# Mutating a nanobody against a winged helix-turn-helix regulator

The target was a winged helix-turn-helix transcriptional regulator from Acidobacteriota, possibly a single domain of it. The binder, a nanobody (VHH), was modelled against a site made of helices and their adjoining loops.

Target sequence: MKPDDHLFLRIADRLKALSDPNRLKILHALEHHEMCVSEIRDLIGGSQANVSKHLARMRQSGLLEARREGTNVYYRVADSTAFAVCRTVCDALESQAVTERDALARGRAAAGGQIR

Starting nanobody sequence: QVQLQESGGGLVQAGGSLRLSCAASGNTFRIYVMGWYRQAPGKERELVASITIFGNTKYADSVKGRFTISRDNAKNTVYLQMNSLKPEDTAVYYCAARRPSPGSSYQLTLGNANYWGQGTQVTVSS

Residues are numbered sequentially along each chain, not by an antibody scheme. The target's site included K25, H28, A29, E39, R41, D42, L43 and I44 in helices, and H32, H33, M35 and G45 in loops. The starting nanobody met it with F29 and Y32 of CDR1, T52, F54 and N56 of CDR2, and P102, G103, Y106 and Q107 of CDR3.

All structures and effects on binding were computed rather than measured, reflecting how a structure prediction model judged each interface.

1. The binder with F29->Y was predicted to be a stronger hit than the starting design. In CDR1, F29 had rested against the target's loop residue H32. Tyrosine kept that packing and added a hydrogen bond to the same histidine. A hydroxyl on an otherwise unchanged ring probably suited a neighbour that is both aromatic and polar. The mutation was carried forward.

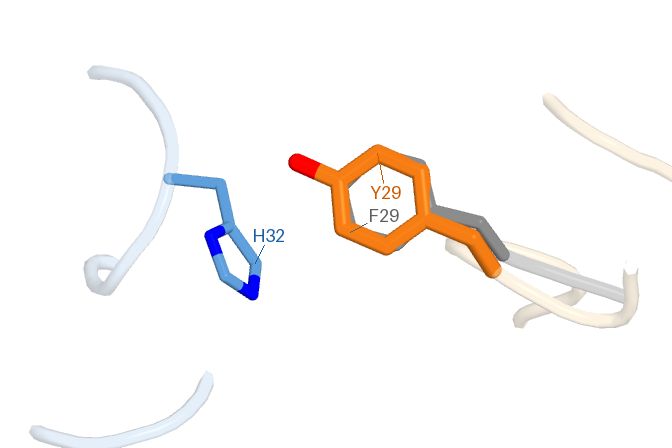
F29->Y beside target H32, with the old side chain in gray, the new one in orange and the target in blue. These views use one predicted model apiece and draw its polar contacts as dashes; the description keeps to bonds found in a majority of the models.

2. In terms of predicted binding, G103->T made the binder far inferior to the best design so far. The backbone of G103, in CDR3, had hydrogen-bonded to target E39. The threonine variant could not be placed reliably on the target, so its contacts were unknown. Glycine takes little room and allows unusual backbone angles, and the loop may have needed either property. G103 stayed.

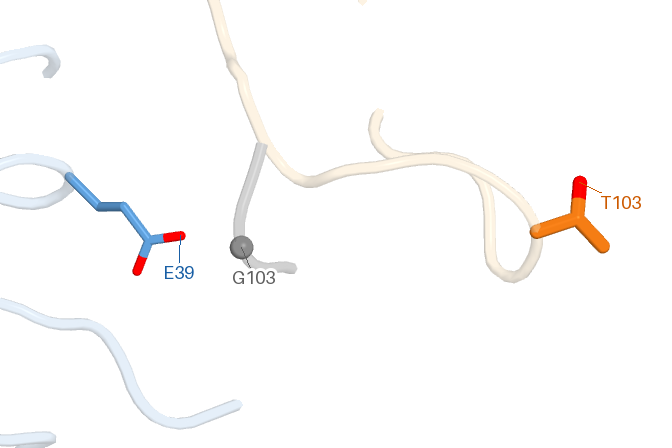
G103->T near target E39, with the variant laid onto the earlier design's pose.

3. Relative to the best design so far, F54->L greatly weakened the modelled association with the target. F54, in CDR2, had lain against target K25, H28, A29, L43 and I44, with its backbone hydrogen-bonded to K25. Leucine gave no dependable binding arrangement. Although also hydrophobic, it is smaller and lacks a flat ring, so it probably fitted this helical patch poorly. F54 was retained.

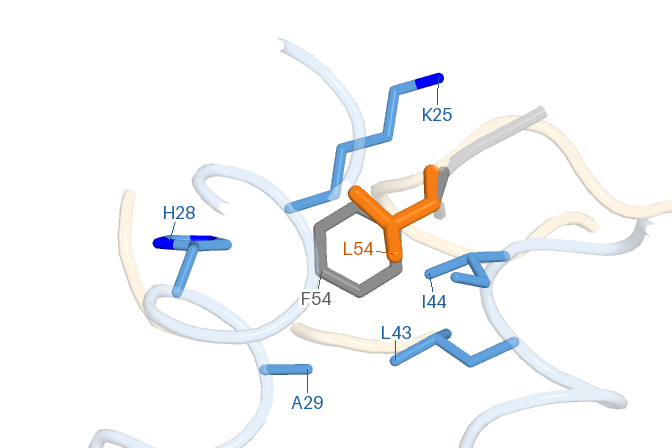
F54->L among target K25, H28, A29, L43 and I44.

4. The binder with G103->E was computed to be a much weaker hit than the best design so far. The backbone hydrogen bond to target E39 gave way to a glancing contact. Binder Y32 gained hydrogen bonds to the backbone of target H28 and A29, but binder F54 and Y106 lost their backbone bonds to target K25 and D42. Added bulk, perhaps aggravated by a negative charge near an acidic surface, may have displaced the loop. The mutation was dropped.

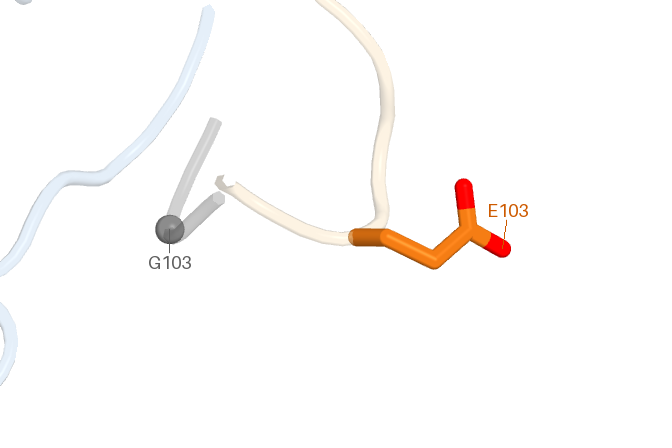
G103->E, with the old binder laid onto the new pose and no target residue close enough to draw.

5. Y106->H was predicted to make the binder inferior to the best design so far. Y106, in CDR3, had hydrogen-bonded to target H33, packed against M35, E39, D42 and L43, and bonded to D42 through its backbone. Histidine only grazed E39, and the nanobody shifted, bringing its R30 onto target H28. The smaller ring apparently could not span the same surface, and Y106 stayed.

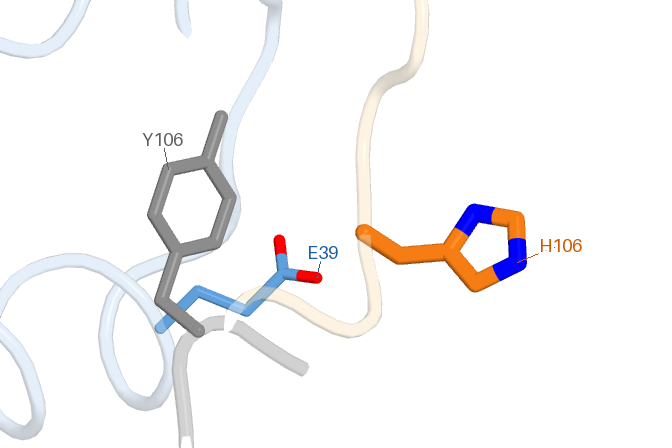
Y106->H near target E39, with the old binder laid onto the new pose.

6. Relative to the best design so far, N56->Y strengthened the predicted association. N56, in CDR2, had hydrogen-bonded to the backbone of target D42 and touched I44 and G45. Tyrosine gave up that bond but lay across D42, L43, I44 and G45, where the helix runs into a loop. Broader packing probably outweighed the lost polar contact. The mutation was carried forward alongside F29->Y.

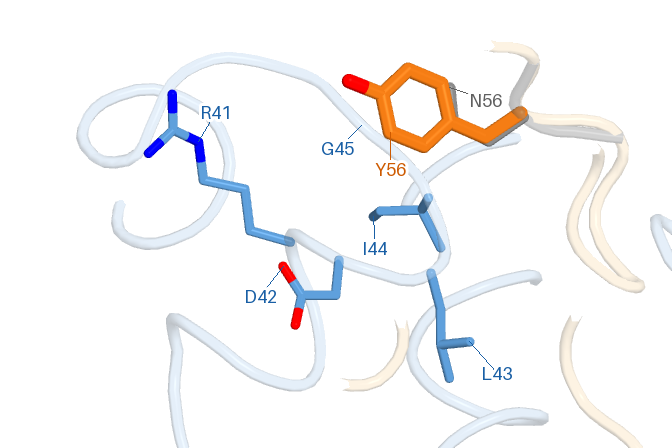
N56->Y beside target R41, D42, L43, I44 and G45, with the old binder laid onto the new pose.

7. The binder with Y32->H was predicted to be a weaker hit than the best design so far. Y32, in CDR1, had leaned on both target H33 and L43, bridging a loop and a helix. Histidine kept only the contact with L43, suggesting that the shorter, more polar ring could not maintain the bridge. Y32 was retained.

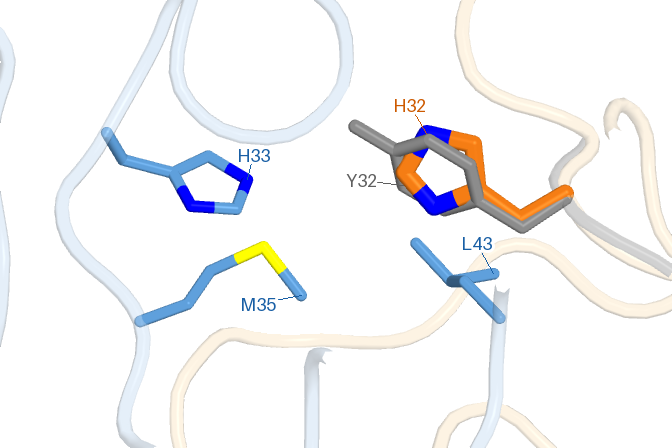
Y32->H with target H33, M35 and L43.

8. For modelled binding, Y106->R left the binder far inferior to the best design so far. The nanobody moved, and arginine abandoned the tyrosine's contacts around target H33 and D42 to pack against and hydrogen-bond with target Y74. This put it near the like charge of target R67, while binder G103 and S105 lost their hydrogen bonds to target E39 and D42. Despite those acidic residues, a flexible positive side chain seemed a poor substitute for the ring, and it was discarded.

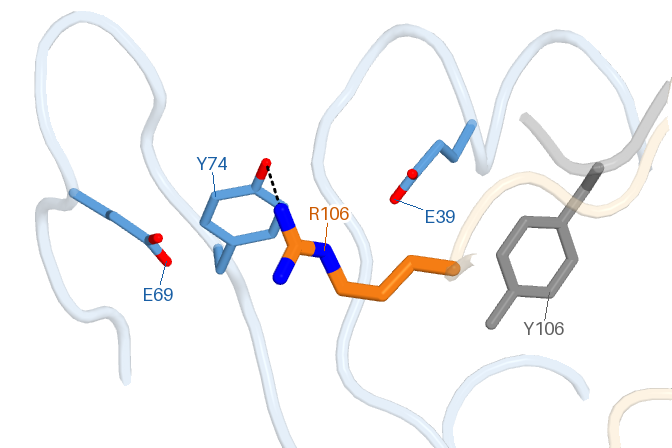
Y106->R with target E39, E69 and Y74, the old binder laid onto the new pose.

9. Compared with the best design so far, Y29->L sharply weakened the computed association. Since N56->Y was added, binder Y29 had only brushed target H32, yet the leucine variant yielded no trustworthy placement. So faint a contact did not explain so large a loss. An aromatic ring here may have helped to shape CDR1, which would fit both phenylalanine and tyrosine being tolerated. Y29 stayed.

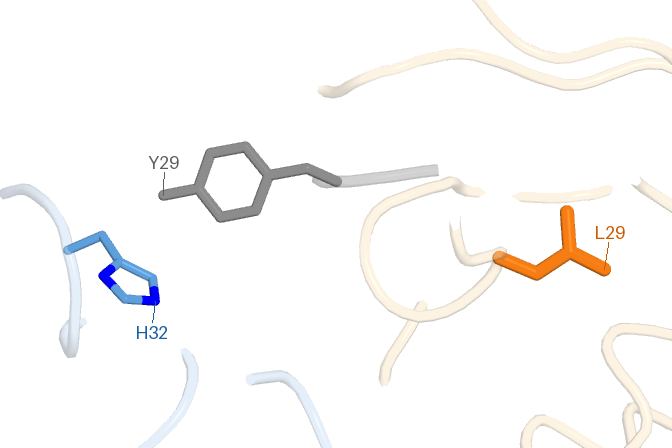
Y29->L near target H32, with the variant laid onto the earlier design's pose.

10. The binder with Y106->F was expected to be a much weaker hit than the best design so far. Phenylalanine still packed against target H33, M35 and L43, but lost the hydrogen bond to H33 and the contacts with E39 and D42. Binder S105 also let go of target D42, although binder Y29 regained its bond to target H32. Since only a hydroxyl had been removed, that group probably helped to seat CDR3. The mutation was not kept.

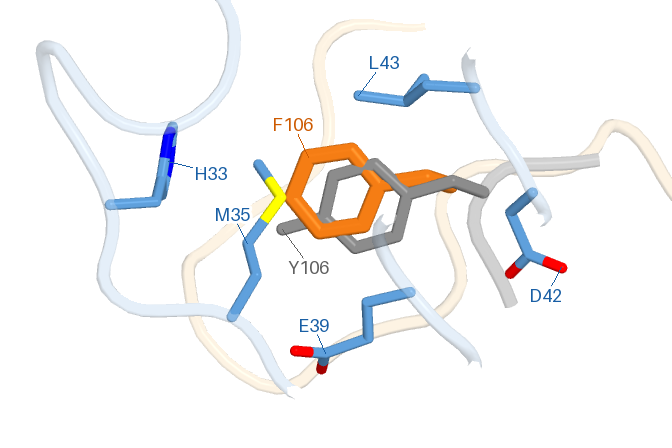
Y106->F among target H33, M35, E39, D42 and L43.

11. In predicted binding, Y32->I made the binder far inferior to the best design so far. Like histidine, isoleucine held on to target L43 but not H33. This time the disturbance reached CDR3, where S105 and Y106 lost their contacts with target D42. The ring of Y32 may therefore have supported the neighbouring binder loop as well as touching the target, and it remained in place.

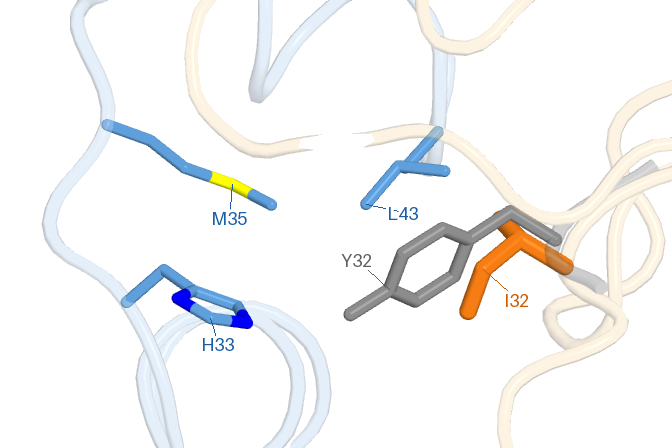
Y32->I with target H33, M35 and L43.

12. Against the best design so far, T52->M greatly weakened the predicted association. T52, in CDR2, had packed against target L43 and hydrogen-bonded to its backbone. No reliable complex emerged with methionine. Being longer and lacking a hydroxyl, it was probably unable to reproduce that close polar contact. T52 was retained.

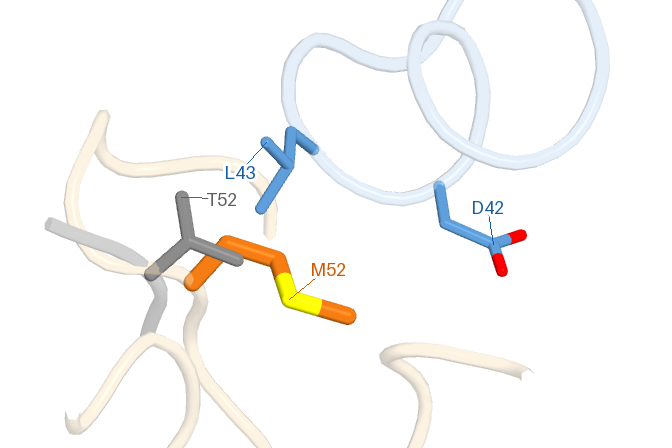
T52->M beside target D42 and L43.

13. The binder with Y106->T was modelled as a weaker hit than the best design so far. The tyrosine's broad contacts shrank to a slight touch on target E39, and the nanobody repositioned. Its R30 formed a salt bridge with target E31 and its L108 met target M35, but CDR3 lost hydrogen bonds to E39 and D42. A hydroxyl without the ring's reach seemed insufficient, though the new contacts may have softened the loss. The mutation was dropped.

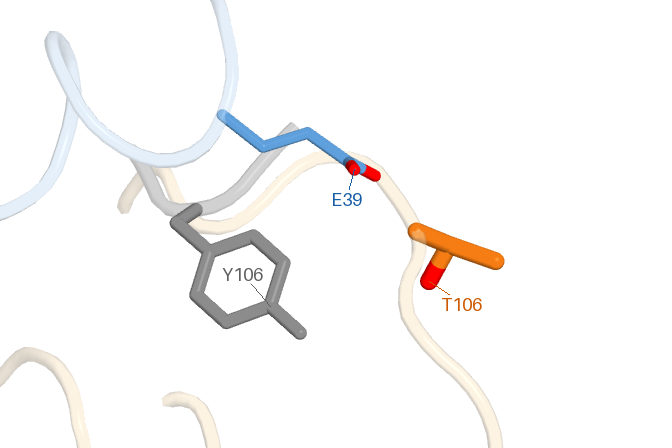
Y106->T near target E39, with the old binder laid onto the new pose.

14. In terms of computed binding, F54->W left the binder far inferior to the best design so far. Tryptophan still covered target H28, A29, L43 and I44, but both the packing and the backbone hydrogen bond with K25 disappeared. Taken with the leucine result, this suggested a patch that selected for shape, with phenylalanine fitting better than either a smaller or a larger hydrophobic group. F54 stayed.

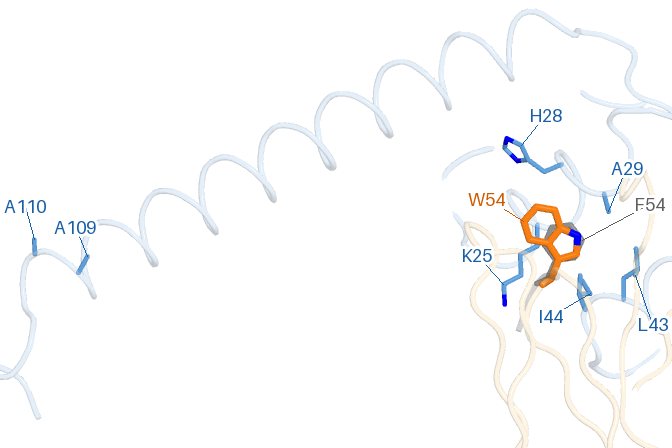
F54->W among target K25, H28, A29, L43, I44, A109 and A110.

15. Relative to the best design so far, T52->V severely weakened the modelled association. The variant could not be positioned with any certainty. Valine is close to threonine in size and shape but has a methyl in place of the hydroxyl. Together with the methionine result, this pointed to the hydrogen bond with the backbone of target L43 as the likely requirement. The mutation was discarded.

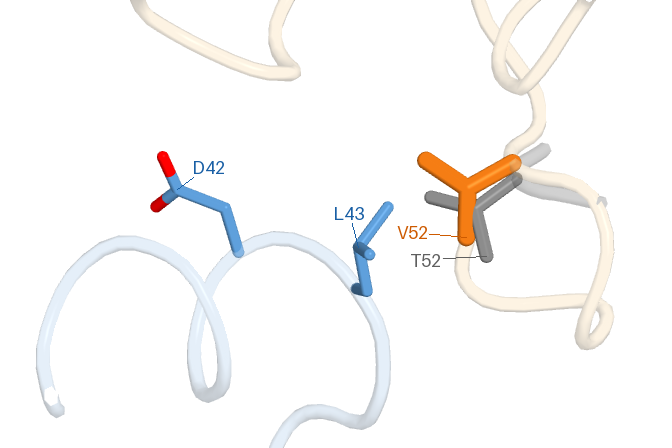
T52->V beside target D42 and L43.

16. The binder with R30->T was predicted to be a weaker hit than the best design so far. R30, in CDR1, had only skimmed target H32 and H33, whereas threonine packed against target H32, so the contacts did not account for the decline. Arginine's charge may have helped at longer range, and R30 was retained.

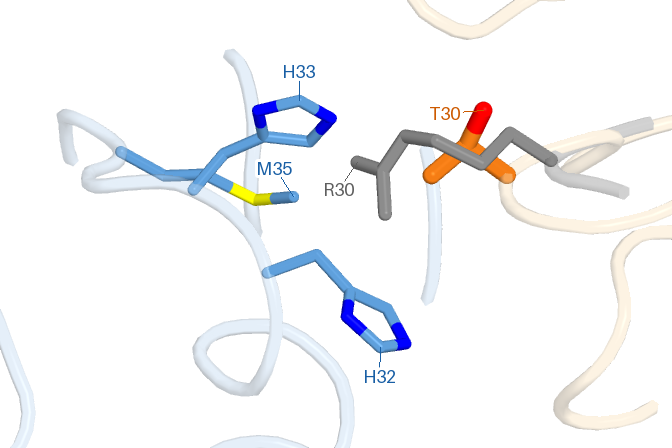
R30->T with target H32, H33 and M35.

The best design overall carried F29->Y/N56->Y. It was predicted to bind far better than the starting nanobody, with moderate confidence in the modelled interface.

Final nanobody sequence: QVQLQESGGGLVQAGGSLRLSCAASGNTYRIYVMGWYRQAPGKERELVASITIFGYTKYADSVKGRFTISRDNAKNTVYLQMNSLKPEDTAVYYCAARRPSPGSSYQLTLGNANYWGQGTQVTVSS

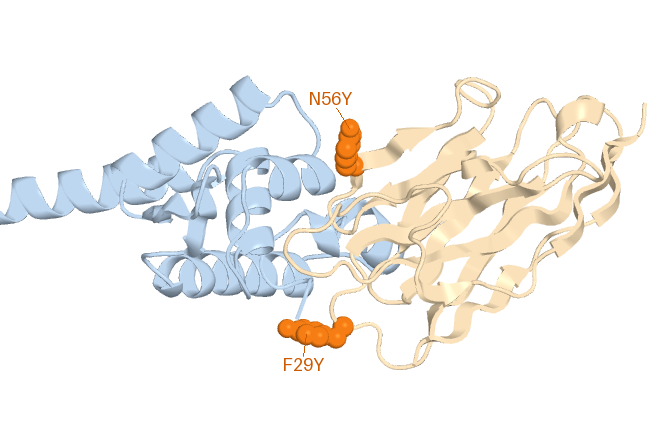
The final complex, with the target in pale blue, the binder in pale orange and the F29->Y/N56->Y side chains as orange spheres.

For this target, the predictions favored aromatic side chains gathered around target L43 and supported by well-placed hydrogen bonds. In the binder's CDR2, that meant phenylalanine at 54 for the helical patch, threonine at 52 with its hydroxyl for the L43 backbone, and tyrosine at 56 to cover target D42 through G45. In CDR3, it meant glycine at 103 beside target E39 and tyrosine at 106, apparently for both ring and hydroxyl. Binder S105 and Q107 also bonded to target D42 but were never varied. In CDR1, tyrosine at 32 bridged target H33 and L43, while tyrosine at 29 and arginine at 30 were preferred despite little direct contact in the final model.

The predictions disfavored removing the aromatic rings, resizing F54, shortening Y32 or Y106, losing the hydroxyl at 52 or 106, and adding bulk at 103. Both gains came from introducing tyrosine where the binder met the target's loops, while even conservative mutations at the heart of the interface reduced predicted binding.